The surface covered by our binder was mostly helical: a patch of leucine, isoleucine and methionine side chains, bordered by polar and acidic ones. It belonged to an Hpt domain-containing protein from Pseudomonas, and the sequence here may represent just one domain.

The target: MTTAHLDPDVLATLRDIMGEDQFPVLVHTYLSDSEHRLALLLAATDARALRDAAHSFKGSSCNMGAAHLAQLCGELEHLPVEAPAQWVADLQAKIVVEFTAVREGFLAILDRSPPP

The starting design, a 93-residue minibinder: MFRRIRRRFRRKLRRIIRAARKGKKGKKERYKEVFEILKEWREEVIEEIKEYKKKAKHLSPEEAPKEEKKIEDLQYDMFMEILDFFGEALEDD

All structures and binding effects here came from computation, with nothing measured.

At the start, the binder's second helix laid F35 against target D16 and I17, and I46 against target Q22, while R42 hydrogen-bonded to the backbone of target I17 and M18. From the third helix, Y76, F79, M80, L83 and F86 spread across the patch, and Q75 and D84 hydrogen-bonded to target Q22 and N63, respectively. Each mutant was built from, and compared with, the best design so far, which we'll call the template.

## Mutant 1: D73Q

D73Q, in the binder's third helix, left the predicted stability of the complex about the same. The aspartate had no lasting target contact, and the mutant could not be placed reliably enough to tell what glutamine did. The template stayed.

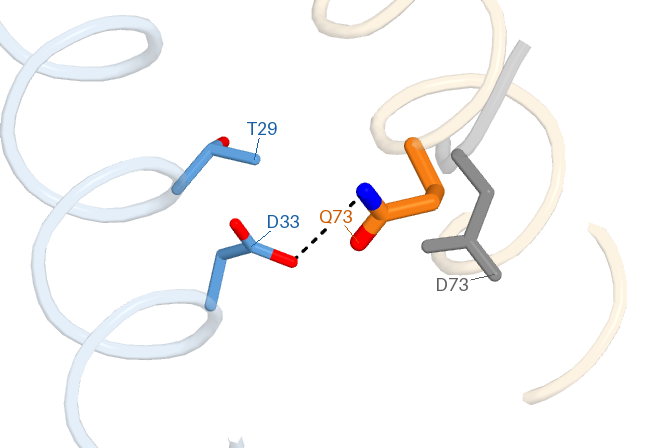
D73Q near target T29 and D33, with the old side chain gray, the new one orange and target residues blue. In every panel, a dashed line is a polar contact in that particular model; the text counts only contacts that most of the models share.

## Mutant 2: I49V

In the second helix, I49V was predicted to stabilize the complex. Neither isoleucine nor the smaller valine steadily touched the target, and binder Q75 actually lost its hydrogen bond to target Q22, so the contacts did not explain the gain. V49 entered the template.

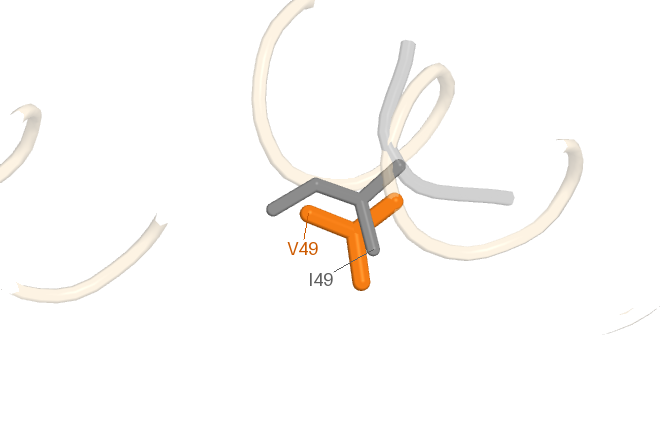
I49V, with no target residue close enough to draw.

## Mutant 3: Y52L, Q75V, Y76F

Together, Y52L, Q75V and Y76F were predicted to destabilize the complex greatly. Binder Y52 had made no steady contact, Q75 had grazed target Q22, and Y76 had rested on target L26, T29, Y30 and D33. With no trustworthy pose for the mutant, no single replacement could be blamed. None was kept.

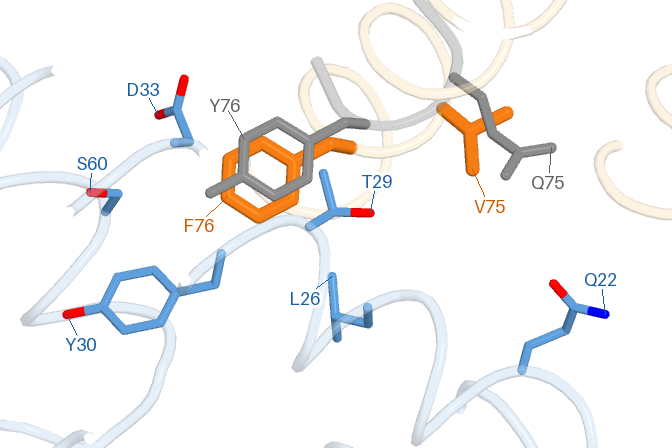
Y76F and Q75V with target Q22, L26, T29, Y30 and D33.

## Mutant 4: Q75Y, Y76K

Pairing Q75Y with Y76K gave a complex predicted to be less stable, and the template was retained. The mutant's placement was uncertain. Lysine may have been a poor substitute for the broad ring lying on target L26 and Y30, though the bulkier side chain beside target Q22 could also have mattered.

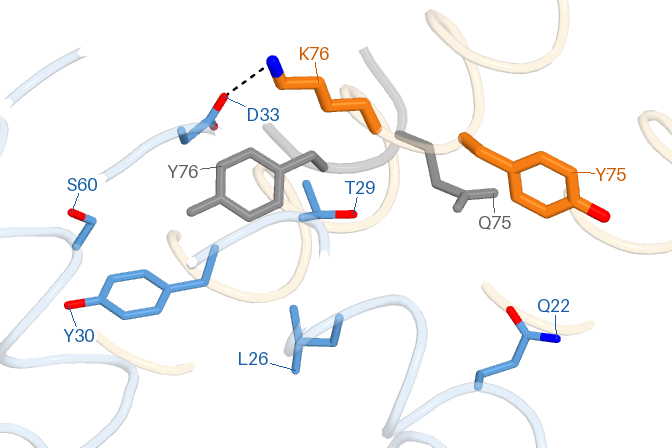
Y76K and Q75Y with target Q22, L26, T29, Y30 and D33.

## Mutant 5: L83Q, F86E

Farther along the third helix, L83Q and F86E brought a large predicted destabilization and were dropped. Binder L83 had leaned on target L14 and N63, and F86 on target T13 and I17. No dependable pose emerged, but polar replacements would plausibly cover that leucine and isoleucine less well.

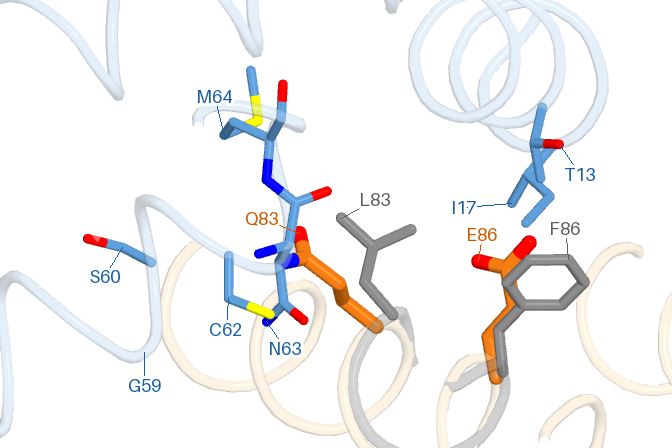
L83Q and F86E laid onto the template's pose, near target T13, I17 and N63.

## Mutant 6: F35A, R42P, F86D

The combination of F35A, R42P and F86D was predicted to destabilize the complex and was set aside. All the original side chains had touched target I17, with R42 also bonding to the backbone there. Proline cannot donate those hydrogen bonds and tends to disrupt helices, while the other replacements removed aromatic surface. With the pose unresolved, these remained possible causes only.

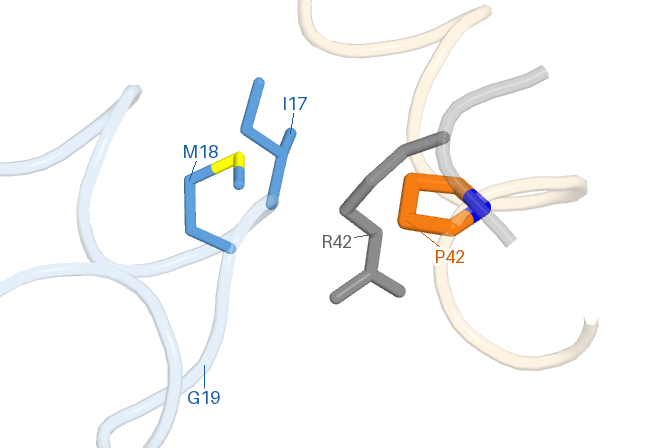
R42P beside target I17, M18 and G19.

## Mutant 7: E72N, D73Q

D73Q returned alongside E72N, and the pair was predicted to stabilize the complex. Neither acidic residue had engaged the target steadily. Now binder N72 brushed target T29, and Q73 hydrogen-bonded to target D33. Shedding negative charge near that aspartate may have helped. Because D73Q alone had been neutral on an earlier template, E72N or the combination probably mattered. Both were carried forward.

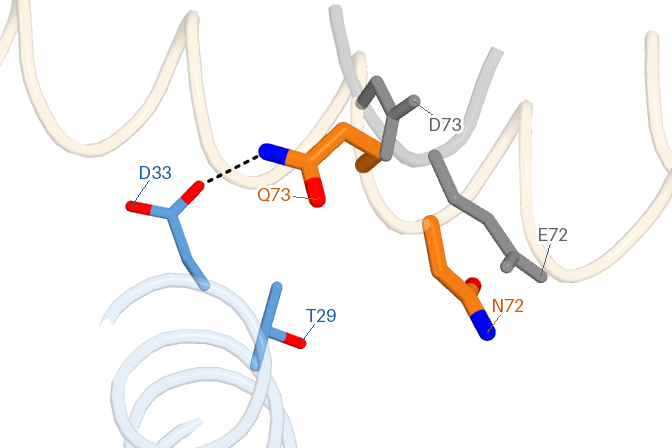
D73Q and E72N with target T29 and D33.

## Mutant 8: I46L, Y76R, M80H

With I46L, Y76R and M80H, predicted stability fell sharply, so the template stood. Binder I46 had contacted target Q22, Y76 the helix around target Y30, and M80 target S60 and M64. Adding charge and polarity to the middle of the interface was a likely problem, although the new contacts could not be established.

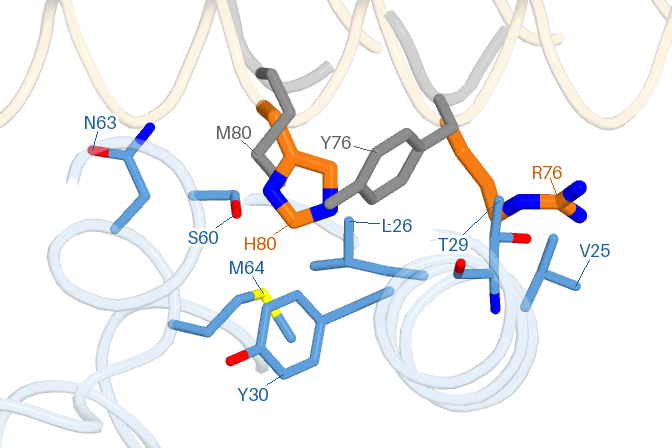
Y76R and M80H laid onto the template's pose, near target L26, Y30, S60 and M64.

## Mutant 9: R42V, Y76E, D84I

R42V, Y76E and D84I were predicted to destabilize the complex severely and were discarded. No reliable pose was found. Chemically, though, valine could not reproduce the arginine's bonds to the target backbone, nor isoleucine the aspartate's bond to target N63, and glutamate would bring a like charge toward target D33. Any of these might have contributed.

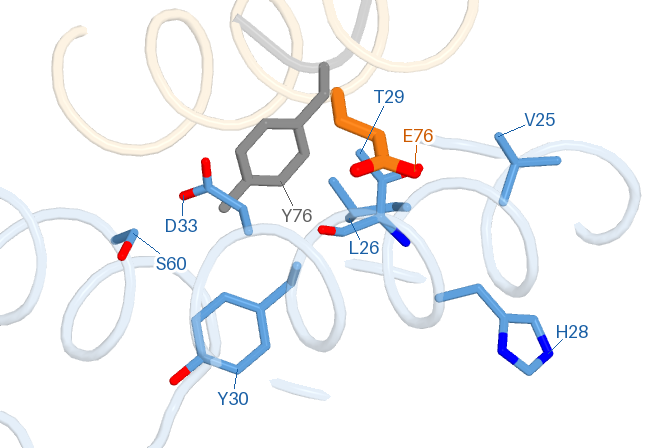
Y76E laid onto the template's pose, near target L26, T29, Y30 and D33.

## Mutant 10: F9H, Q75V, F79L

Next came F9H, Q75V and F79L, which were predicted to stabilize the complex. Binder position 9, in the first helix, had no steady contact before or after. Q75, which had regained its hydrogen bond to target Q22, gave way to a valine skimming target M18. L79 sat against target M18 and L26 as phenylalanine had, suggesting that no ring was needed there.

Elsewhere, binder N72 settled against target V25, but F35 lost target D16 and I17, and R42 lost its bond to the backbone of target M18. This mixed exchange did not clearly explain the gain. All three replacements joined the template.

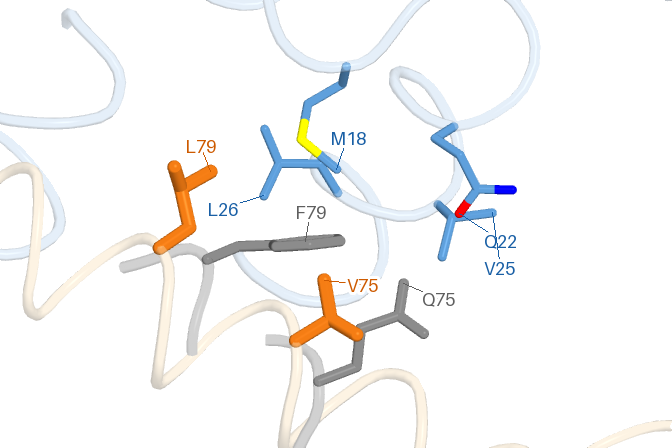
F79L and Q75V with target M18, Q22, V25 and L26.

## Mutant 11: W41M, R42W, Q73H

For W41M, R42W and Q73H, the prediction was a much less stable complex. Binder M41 lacked the tryptophan's light touch on target M18, and H73 lay against target D33 without the glutamine's hydrogen bond. W42 preserved the backbone bond to target I17 and the packing on I17 and M18, but carried no positive charge. These modest contact changes hardly accounted for so large a loss. The template was unchanged.

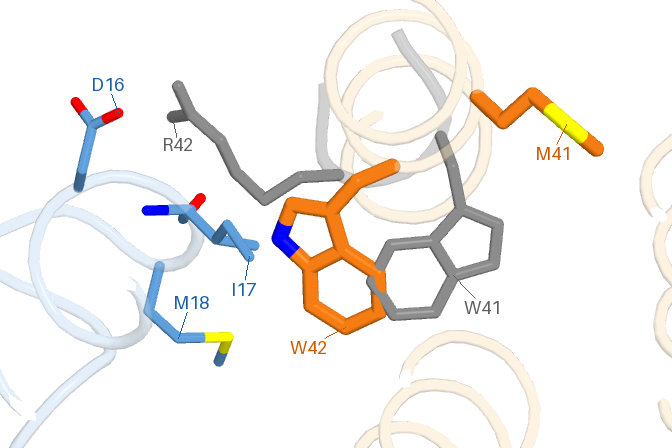
R42W and W41M with target D16, I17 and M18.

## Mutant 12: K53R, E67A, G87R

K53R, E67A and G87R were predicted to stabilize the complex, making this the new template. None of the old residues had held a steady target contact, nor did A67. But binder R53 hydrogen-bonded to target Q22, while R87 lay against target C62 and bonded to N63. Long arginines seemed suited to reaching these polar edges, though neither was tested alone.

Binder W41 also closed onto target M18, and R42 recovered its bond to that residue's backbone and formed a salt bridge with target D21.

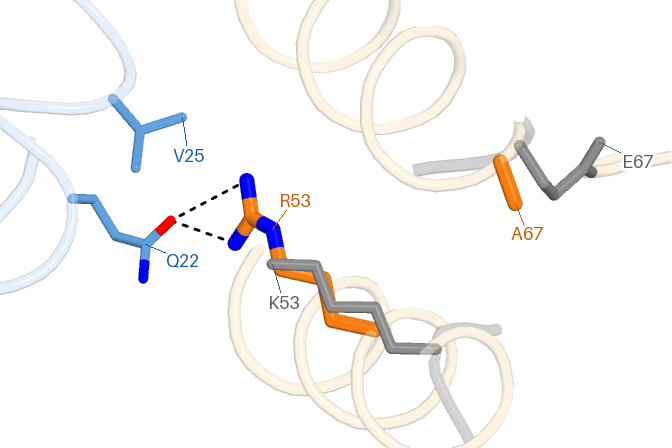
K53R and E67A, with target Q22 and V25.

## Mutant 13: Q73P, Y76A, L79R

Three third-helix replacements, Q73P, Y76A and L79R, were predicted to destabilize the complex strongly and were not retained. The mutant had no well-defined pose. Proline may have distorted the helix where glutamine had grazed target T29 and D33. Alanine removed the ring covering target Y30, and arginine put a charge where leucine had met hydrophobic target M18 and L26.

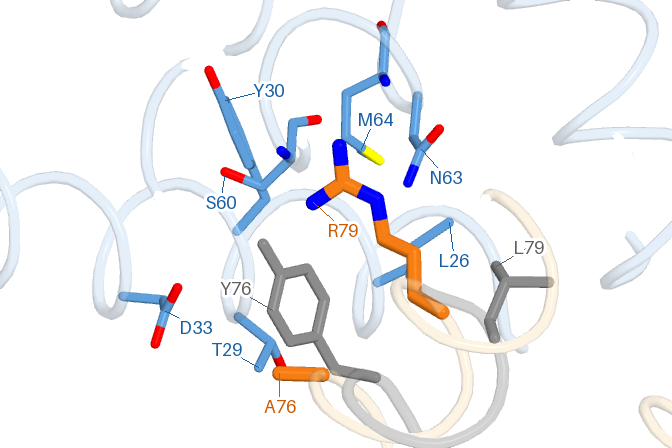
L79R and Y76A laid onto the template's pose, near target L26, Y30 and M64.

## Mutant 14: A19L, E62G

A19L in the binder's first helix and E62G in a loop lowered the predicted stability, and neither was adopted. These positions had no steady target contact in either design. Yet the template's salt bridge from binder K50 to target D21 disappeared, as did R53's bond to target Q22 and L79's packing on target M18. An indirect shift in the binder's shape or seating was one possible reason.

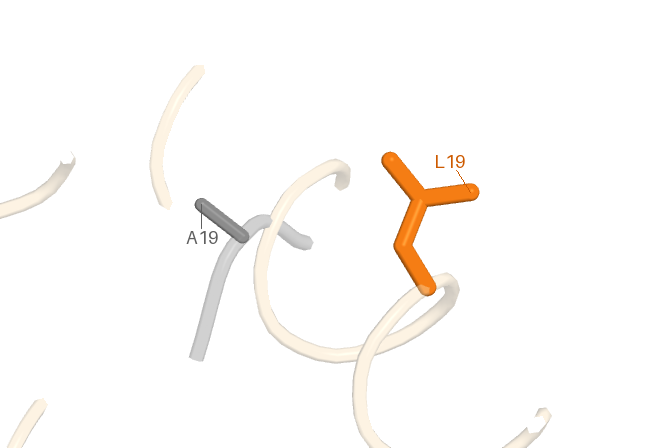
A19L with the old binder laid onto the new pose and no target residue close enough to draw.

## Mutant 15: D84E

On its own, D84E was predicted to destabilize the complex. The binder's aspartate had hydrogen-bonded to target N63, whereas glutamate made only glancing contact. Since the charge was the same, the extra methylene probably spoiled the bond's geometry. The template kept D84.

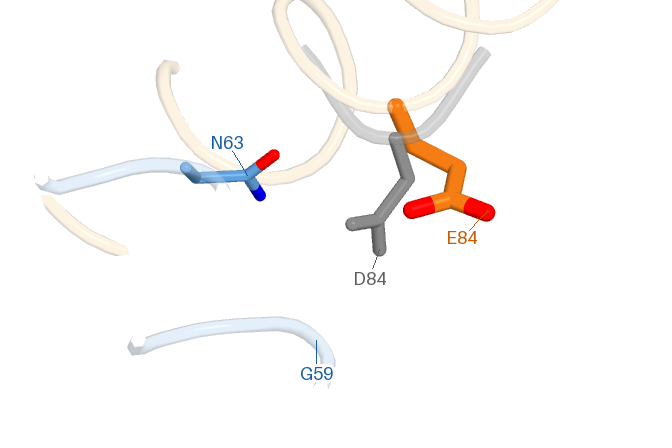
D84E with target G59 and N63.

## Mutant 16: V34I, W41F, Y76F

Combining V34I, W41F and Y76F led to a predicted destabilization, leaving the template in place. Binder position 34 stayed out of steady contact, and F76 covered the same target residues as tyrosine. The smaller F41, however, lost the tryptophan's contact with target M18. Binder L79 also came away from M18, and R42 lost its salt bridge to target D21.

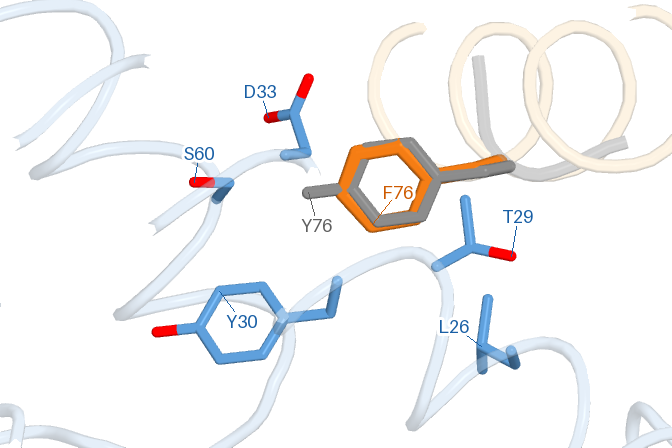
Y76F with target L26, T29, Y30, D33 and S60.

## Mutant 17: V34I, Y76F

V34I and Y76F, this time without W41F, had essentially no effect on predicted stability and were not carried forward. Binder I34 again made no steady contact, and F76 again covered target L26, T29, Y30 and D33, so the tyrosine hydroxyl appeared dispensable. The comparison pointed to W41F as the liability in the previous mutant, perhaps because it left target M18 less covered.

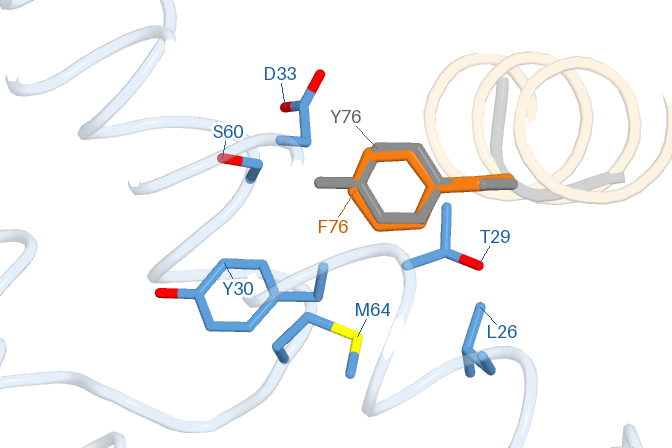
Y76F with target L26, T29, Y30, D33, S60 and M64.

## Mutant 18: K12L

K12L was predicted neither to stabilize nor to destabilize the complex appreciably. That fitted a first-helix position where neither lysine nor leucine engaged the target. Lysine remained in the template.

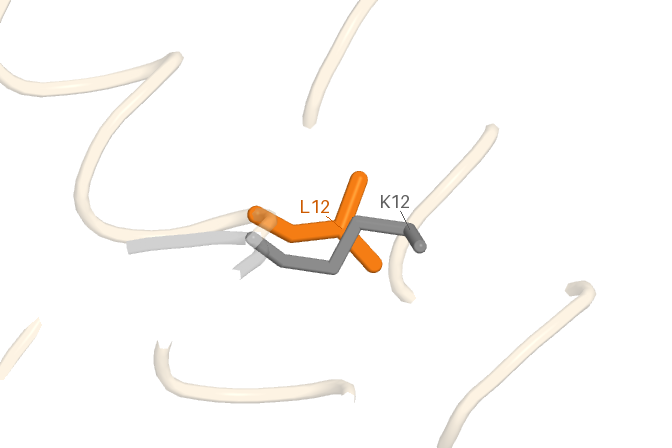
K12L, with no target residue near enough to draw.

## Mutant 19: N72Q, L83F, R87K

N72Q, L83F and R87K were predicted to destabilize the complex by a wide margin and were rejected. Binder Q72 still met target V25, K87 kept the arginine's contacts with target C62 and N63, and F83 reached target L14 and I17 as well as N63. The visible loss was binder W41's packing on target M18. The larger ring might have shifted the interface, but the contacts did not explain the size of the drop.

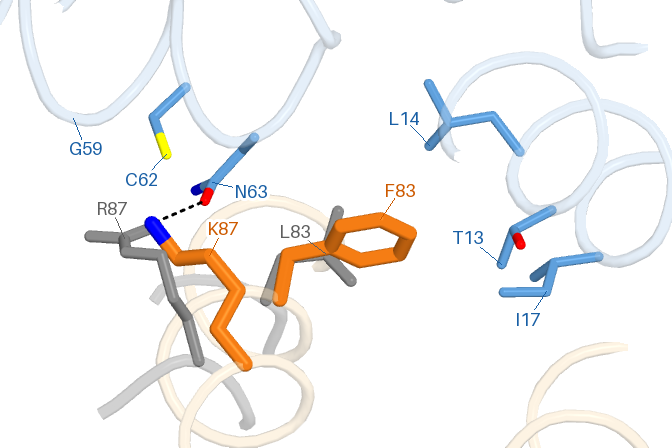
R87K and L83F with target L14, I17, C62 and N63.

## The resulting design

The best design was mutant 12, whose complex was predicted to be far more stable than the starting one, with a confidently modelled interface. It carried F9H, I49V, K53R, E67A, E72N, D73Q, Q75V, F79L and G87R.

Its sequence: MFRRIRRRHRRKLRRIIRAARKGKKGKKERYKEVFEILKEWREEVIEEVKEYRKKAKHLSPEEAPKAEKKINQLVYDMLMEILDFFREALEDD

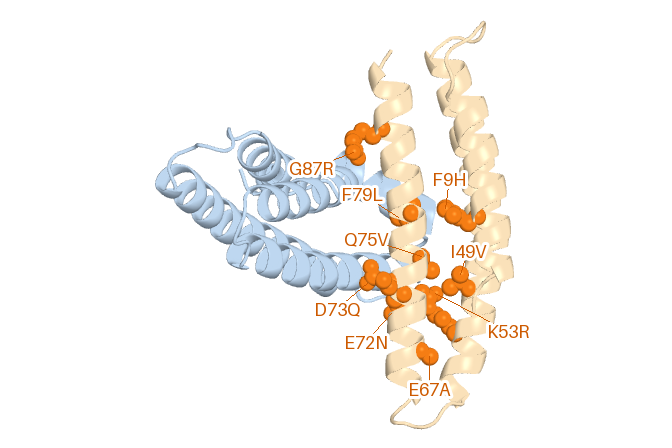
The final complex, with the target pale blue, the binder pale orange and side chains that differ from the start as orange spheres.

So what did this target want? The predictions favored a hydrophobic center: an aromatic ring at binder position 76, tyrosine or phenylalanine, over target L26, T29, Y30 and D33, with binder W41 and L79 around target M18. Binder L38 covered target I17, while M80 and L83 lay along the stretch from target S60 to M64.

Around that center, they favored polar side chains of suitable reach. Binder R42 bonded to the backbone of target I17 and M18 and joined K50 in pairing with target D21. R53 reached target Q22, and a short D84 and a long R87 shared target N63. Neutral amides at binder positions 72 and 73 fared better than a pair of acids near target D33.

The predictions argued against lengthening D84 or shrinking W41. On the less direct evidence of combined replacements, they also disfavored charged or polar side chains in the hydrophobic center, prolines in the contacting helices, and giving up R42.